# Strand and helix recognition in a minibinder for Prp

The binder covers an exposed β-strand edge and an adjacent helix on the ribosomal processing cysteine protease Prp from Eubacterium, a surface that mixes small nonpolar patches with many acidic side chains.

Target sequence: MINAIFVKKSDNIIGFEVSGHSDYSERGTDIYCASVSALVINTINSIEEFTDDEFESFADEEDGILGLNFKSNPSENSRLLVNSLELGLKYISDSCDGKYLKIKYKEV

Starting minibinder, 87 residues: SNYVVVSFNKGKDSPEERLRKRLELFLAAFPGRIPDVRRAFDALVRRGDMPRALAELRRLAAEGVPDDLEFNVAVRVQLAAYERAAQ

In silico complex, binder last:
Amino acid sequence: MINAIFVKKSDNIIGFEVSGHSDYSERGTDIYCASVSALVINTINSIEEFTDDEFESFADEEDGILGLNFKSNPSENSRLLVNSLELGLKYISDSCDGKYLKIKYKEV
Amino acid sequence: SNYVVVSFNKGKDSPEERLRKRLELFLAAFPGRIPDVRRAFDALVRRGDMPRALAELRRLAAEGVPDDLEFNVAVRVQLAAYERAAQ
């Protein structure tokens, strides 16, 4: 099971994290892990490329963790990029009826 | 905790530091699959030898890691992102 957590403050997503393993198939052939990783990596790279926002990213291979926390209120462009990630992960989760990927929200 | 944390600050980071940080984060997400390559990459980056570090990553992408689709896709995506940013 992959868990995607979006951290919200008011109407803004101020951080996100994916963790775990999909258990869809053997490692190396898992289309859900590969798809989620590609979207998350692209989103982090896009925030770094297209915005001046300061942020911390974090990773832990053992638990399959990859995430990002903004150090201050995210810019308009960062919010759009994170909303794009949220949309893509929702489509992946819907494609498997939540079996391999679940999306969660944490209000702060 | 066992987290690797990378702070990104485009206003302070040089172009080389930005690219190093992107690769550091990527390799932290997958360290168990390529321990020898990661160790060599980290050593070359700490020495400031990005051309050799990238050559090792390109070799890994071309060869691939058997039975690890997630890593094989991710490394190719990261190389493409680096090449675009480096121009």

The binder's first strand pairs with target Phe55 to Ala59. Its first helix reaches target Asn45, Glu48 and Glu49, and its fourth helix lies near target Ala34. All structures and binding outcomes here come from computer modelling rather than measurement. Each candidate is made from, and compared with, the best design so far, called the incumbent. Replacements are always in the binder.

## Tyr3 to Arg, Ala29 to Leu

With Tyr3 to Arg and Ala29 to Leu, the candidate outperforms the starting design in silico. Arg3, just before the first strand, keeps tyrosine's packing on target Phe58 and Asp60, adds Ile65 and brings positive charge to an acidic area. In the first helix, Leu29 packs against target Ala59 and Leu66, where alanine only grazed the surface. Either may help, and both pass into the new incumbent.

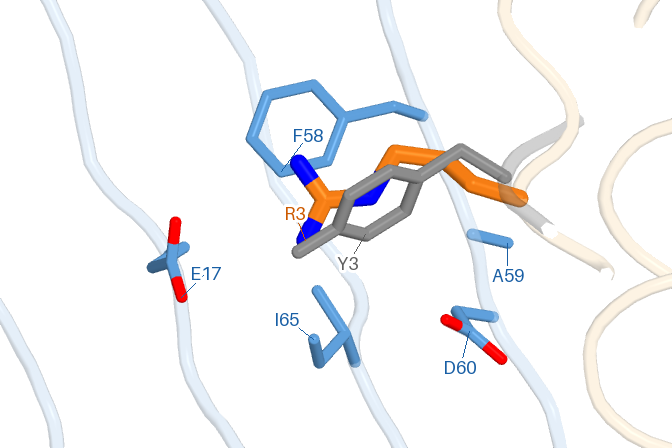
Tyr3 to Arg beside target Phe58, Asp60 and Ile65, with the old side chain gray, the new one orange and target residues blue. These views use one predicted model apiece and draw its polar contacts as dashes; the discussion ignores those that don't recur across predictions.

## Ser7 to Thr, Val73 to Ala

Ser7 to Thr with Val73 to Ala gives a poorer predicted binder. On the first strand, threonine loses serine's hydrogen bond to target Lys71. In the fourth helix, alanine gives up valine's packing on target Ala34, probably because it is too short. The incumbent stays.

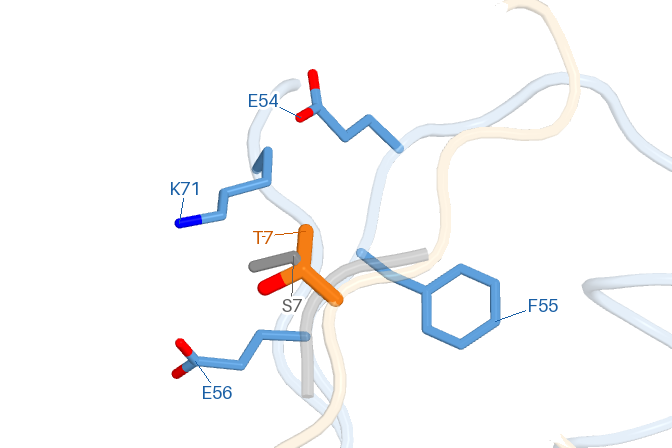
Ser7 to Thr near target Glu54, Phe55, Glu56 and Lys71.

## Arg18 to Ile, Gln78 to Ser

After Arg18 to Ile and Gln78 to Ser, predicted affinity is lower. Arg18, in the first helix, forms salt bridges with target Glu48 and Glu49, whereas uncharged isoleucine only rests against Glu48. In the fourth helix, serine loses glutamine's packing on target Ile41 and hydrogen bond to Asn45. Neither is kept.

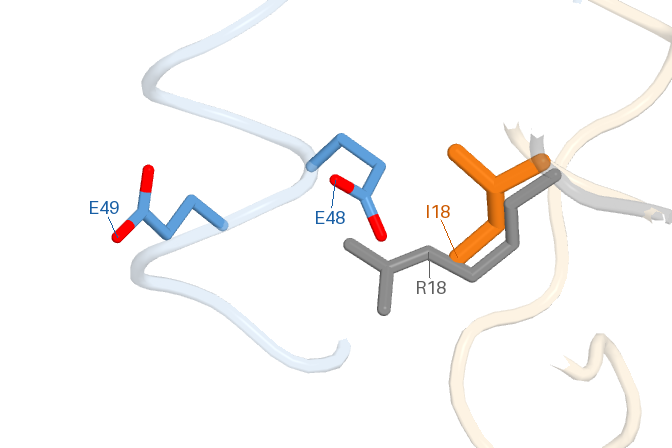
Arg18 to Ile facing target Glu48 and Glu49.

## Asp68 to Asn, Leu69 to Asn

The candidate carrying Asp68 to Asn and Leu69 to Asn underperforms in silico. Leu69, at the start of the fourth helix, covers target Asp30, Ile31 and Ala34, while polar asparagine merely brushes Thr29. Loop residue Asp68 has little contact to lose, so the missing nonpolar cover is the likelier cause.

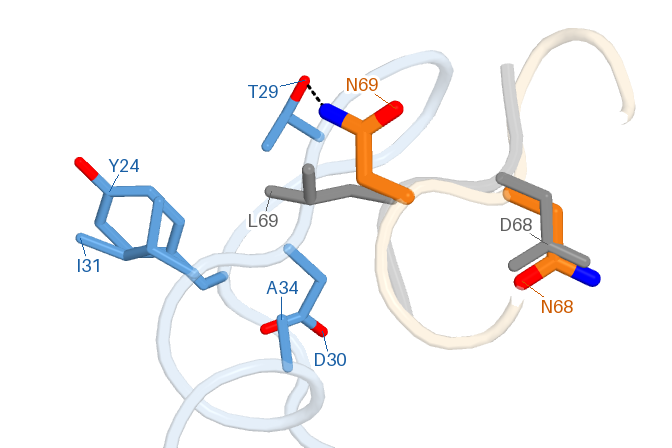
Asp68 to Asn and Leu69 to Asn near target Tyr24, Thr29, Asp30, Ile31 and Ala34.

## Arg3 to Met, Arg18 to Asn

When Arg3 to Met accompanies Arg18 to Asn, the modelled interface deteriorates. Methionine preserves the packing on target Phe58, Asp60 and Ile65 and adds Ala59. Asparagine offers a hydrogen bond to target Glu48 in place of the salt bridges. Both remove positive charge, which plausibly matters on this acidic surface.

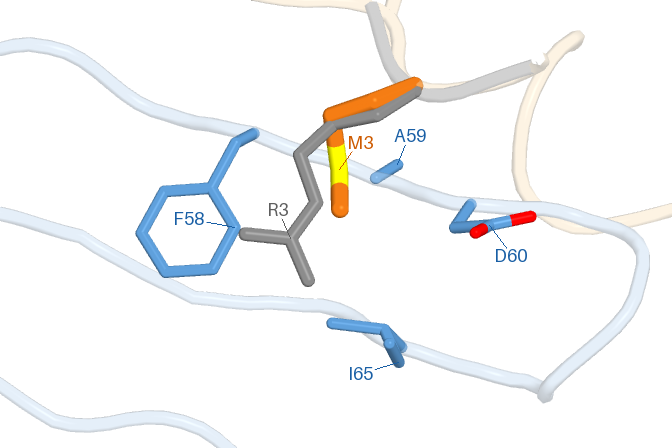
Arg3 to Met beside target Phe58, Ala59, Asp60 and Ile65.

## Ala28 to Arg, Leu69 to Phe, Glu70 to Asp

Together, Ala28 to Arg, Leu69 to Phe and Glu70 to Asp make a poorer predicted binder. Arg28, in the first helix, loses alanine's backbone hydrogen bond to target Glu61. Phe69 gains one to target Gly28 but leaves Asp30 and Ile31. Asp70, a carbon shorter than glutamate, no longer packs on target Cys33 or hydrogen-bonds to Ser37. Any of these losses could contribute.

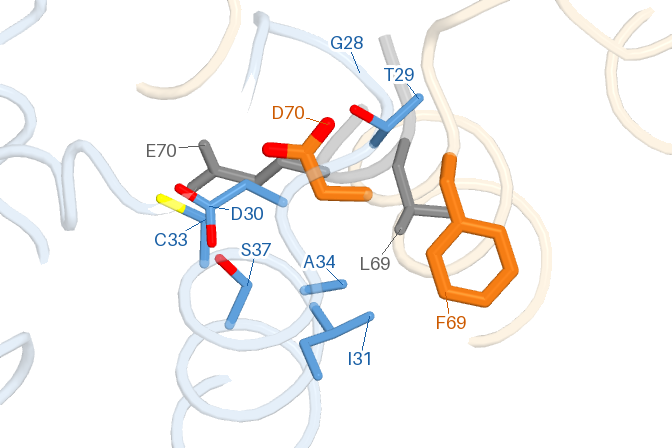
Leu69 to Phe and Glu70 to Asp near target Gly28, Ile31, Cys33, Ala34 and Ser37.

## Phe8 to Leu, Arg18 to Lys

Phe8 to Leu plus Arg18 to Lys leaves predicted affinity far lower. From the first strand, the Phe8 ring spans target Glu48, Phe55 and Ser57; leucine holds only Phe55, by packing and backbone pairing. Lysine retains the charge but not the salt bridges, suggesting that arginine's reach and broad guanidinium group also count.

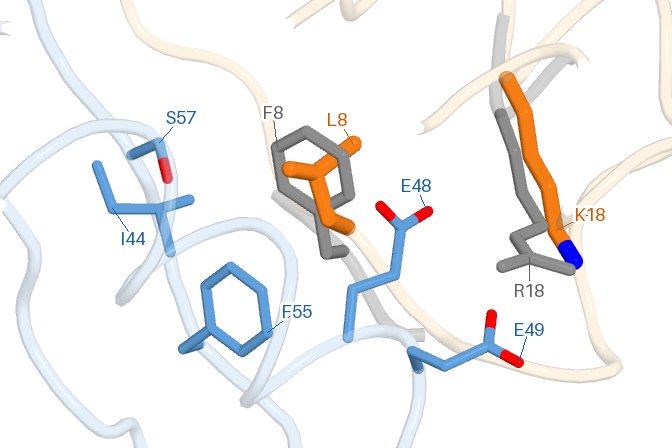
Phe8 to Leu and Arg18 to Lys near target Glu48, Glu49, Phe55 and Ser57.

## Ser7 to Phe, Phe8 to Met, Lys10 to Gln

With Ser7 to Phe, Phe8 to Met and Lys10 to Gln, the candidate underperforms badly in silico. It has no reliable modelled placement, so its contacts cannot be read. The replacements remove the hydroxyl that bonds to target Lys71, the ring on Phe55 and the loop lysine that bonds to the Glu49 backbone.

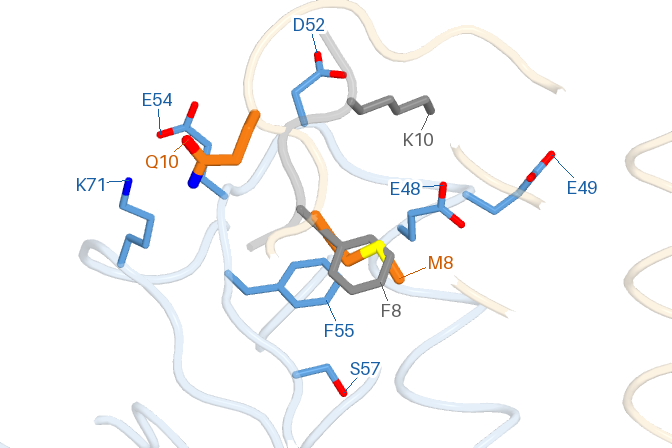
Phe8 to Met and Lys10 to Gln near target Glu48, Glu49, Asp52 and Phe55.

## Leu25 to Lys, Leu69 to Lys, Arg84 to Glu

Leu25 to Lys, Leu69 to Lys and Arg84 to Glu yield a much poorer predicted binder, again with an uncertain position. Charges replace the leucines that pack on target Ser57 and Phe58 (from the first helix) and on Ile31 and Ala34. In the fourth helix, glutamate could repel target Glu49, the salt-bridge partner of Arg84.

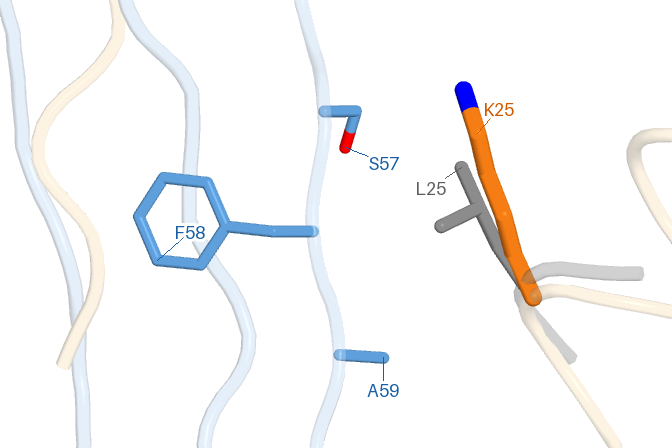
Leu25 to Lys near target Ser57, Phe58 and Ala59, with the variant laid onto the incumbent's pose.

## Phe8 to Met, Ala81 to Met

Under Phe8 to Met and Ala81 to Met, the modelled interface deteriorates sharply. Met8 keeps target Glu48 and Phe55 but loses Ser57. Met81, in the fourth helix, gains packing on target Asn45, while binder Val73 and Val77 lose theirs on Ala34 and Ala38. A flexible chain may substitute poorly for the ring, or the added bulk may shift the helix.

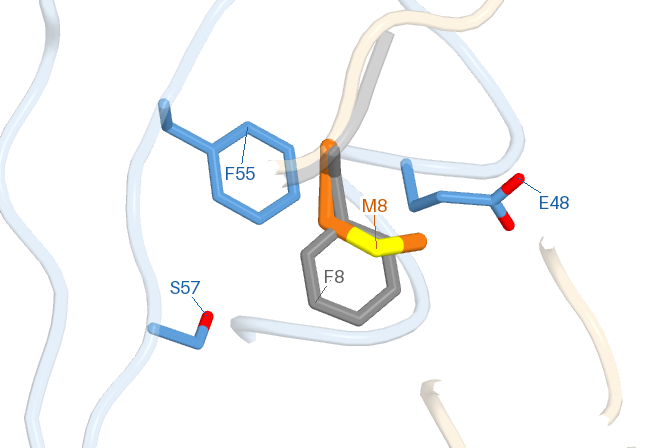
Phe8 to Met against target Glu48, Phe55 and Ser57.

## Val5 to Thr, Leu29 to Ala

Combining Val5 to Thr with Leu29 to Ala lowers predicted affinity. On the first strand, threonine packs on target Glu56 just as valine does. Returning to alanine gives up the packing on target Ala59 and Leu66, making position 29 the likelier cause. The incumbent is unchanged.

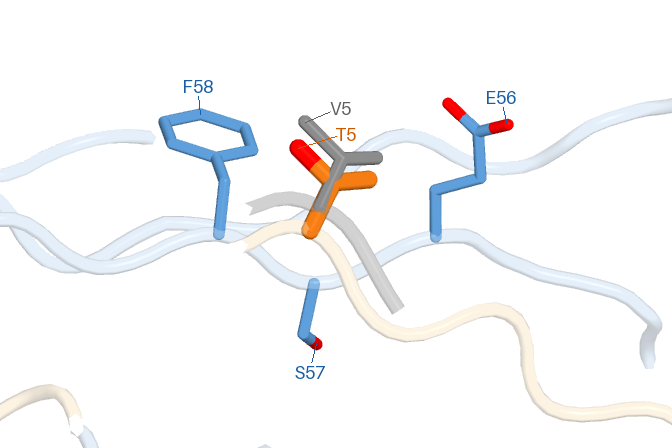
Val5 to Thr beside target Glu56, Ser57 and Phe58.

## Val6 to Glu, Glu70 to Asp

The candidate with Val6 to Glu and Glu70 to Asp is a far poorer predicted binder. Glu6 keeps the backbone hydrogen bond to target Ser57, but glutamate suits a strand less well than valine and adds negative charge near an acidic partner. Asp70 again loses target Cys33 and Ser37, and binder Leu69 and Val73 slip off Ala34.

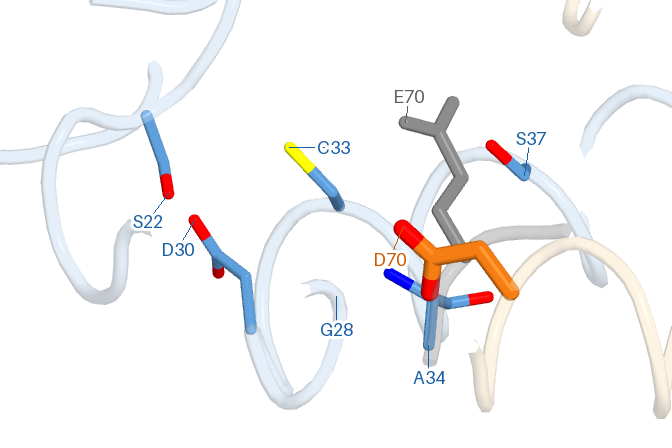
Glu70 to Asp near target Cys33, Ala34 and Ser37.

## Arg3 to His, Val4 to Trp, Glu70 to Leu

Arg3 to His, Val4 to Trp and Glu70 to Leu send predicted affinity far lower, and no dependable binding arrangement emerges. Histidine gives up most of the charge near target Asp60, tryptophan may crowd the strand where it pairs with Ala59, and leucine's side chain cannot hydrogen-bond to Ser37. Their effects cannot be separated.

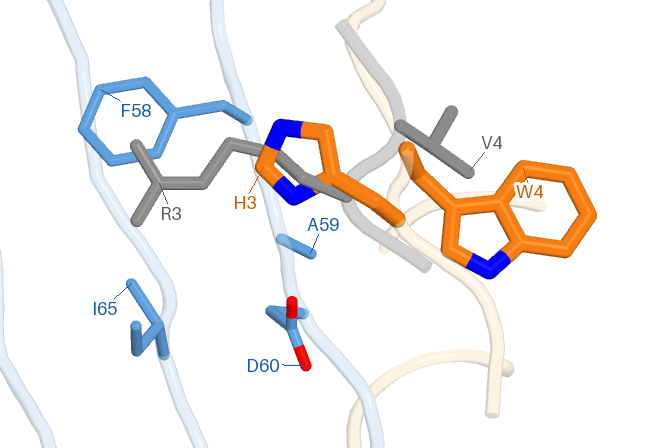
Arg3 to His and Val4 to Trp near target Phe58, Ala59, Asp60 and Ile65.

## Ser7 to Thr, Gln78 to Ser

With Ser7 to Thr and Gln78 to Ser, the modelled interface improves. Threonine, a good strand former, trades the hydrogen bond to target Lys71 for packing on Glu54. Ser78 largely withdraws from target Ile41 and Asn45, so the contacts do not readily explain the gain. Both enter the new incumbent. Their success here suggests that their earlier partners, Val73 to Ala and Arg18 to Ile, were the costly replacements.

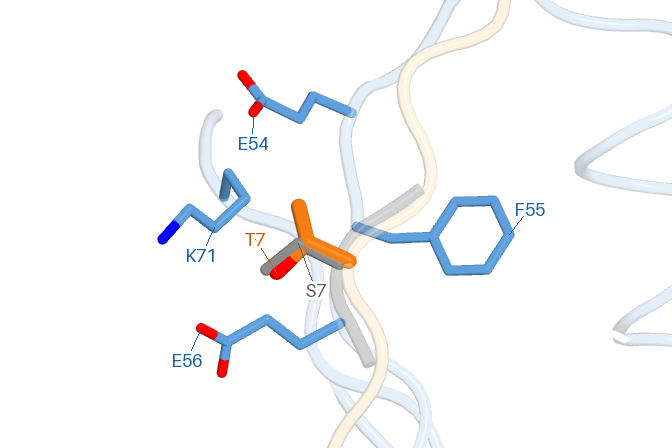
Ser7 to Thr alongside target Glu54, Phe55, Glu56 and Lys71.

## Arg18 to Ala, Leu69 to Met, Val77 to Ala

A candidate with Arg18 to Ala, Leu69 to Met and Val77 to Ala underperforms heavily in silico. Ala18 abandons the salt bridges to target Glu48 and Glu49. Met69 keeps target Ala34 and gains a backbone bond to Gly28, but loses Ile31. Ala77 no longer packs on target Ala38. Charge pairing and helix packing thus recede together.

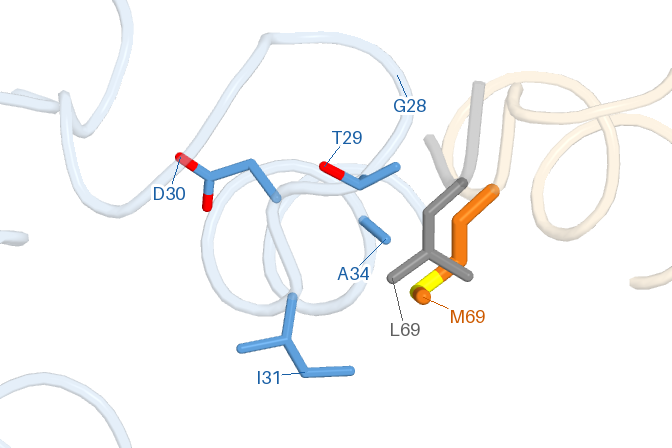
Leu69 to Met near target Gly28, Thr29, Ile31 and Ala34.

## Val5 to Thr, Leu54 to Ile, Glu56 to Leu

Val5 to Thr, Leu54 to Ile and Glu56 to Leu produce a far better predicted binder. Thr5 now packs on target Phe58 as well as Glu56. Binder positions 54 and 56, in the third helix, have no persistent target contact before or after, but might act through the fold or overall charge. Elsewhere, binder Arg3, Ala28 and Val77 gain packing, while Arg18 loses its bridge to target Glu49. The contacts do not explain a gain this large, and all three replacements are kept.

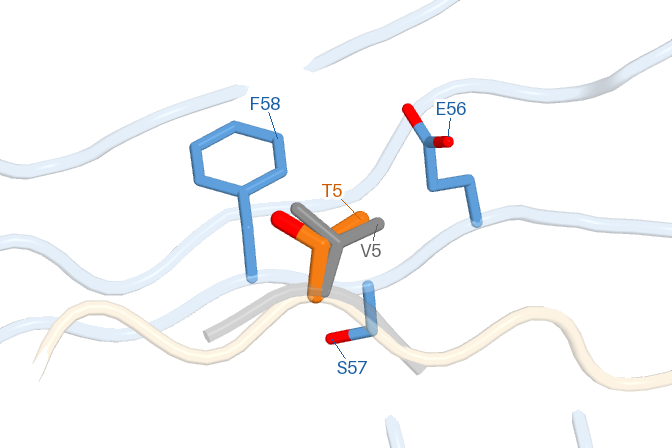
Val5 to Thr against target Glu56, Ser57 and Phe58.

## The resulting design

This last candidate is the best overall, with a confidently modelled interface and far higher predicted affinity than the start. It carries Arg3, Thr5, Thr7, Leu29, Ile54, Leu56 and Ser78.

Final sequence: SNRVTVTFNKGKDSPEERLRKRLELFLALFPGRIPDVRRAFDALVRRGDMPRAIALLRRLAAEGVPDDLEFNVAVRVSLAAYERAAQ

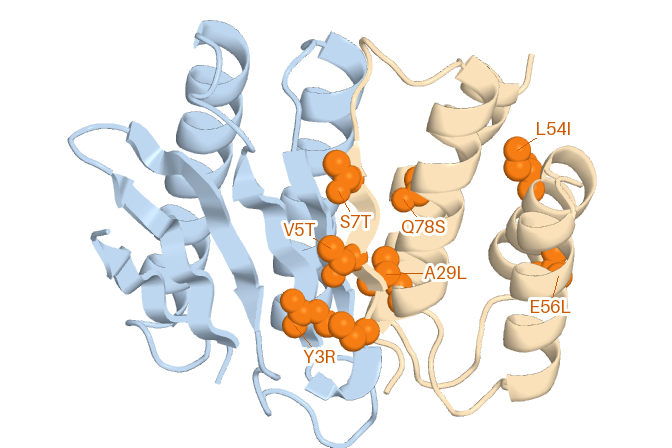
The whole final complex, with the target pale blue, the binder pale orange and side chains that differ from the start as orange spheres.

## What this target wants

Because replacements come in groups, preferences at single positions are inferences. The predictions favor a strand that pairs through binder Val4, Val6 and Phe8 with target Ala59, Ser57 and Phe55. They favor an aromatic ring at position 8, accept threonine at 5 and 7, and suit arginine at 3, beside target Phe58 and Asp60.

Around target Glu48 and Glu49, they favor arginine at binder positions 18 and 22, with Lys10 bonding to the target backbone. Medium-sized nonpolar side chains fit elsewhere: Leu25 on target Ser57 and Phe58, and Leu69, Val73 and Val77 along Ile31, Ala34, Ala38 and Ile41. Leucine also appears preferable to alanine at 29, although its packing does not persist in the final model. Position 70 seems to need glutamate's length and polarity to bond to target Ser37.

The predictions argue against replacing Phe8 or Arg18, even conservatively, against putting polar or charged groups in place of the packing leucines, and against shortening the valines that meet the target helix.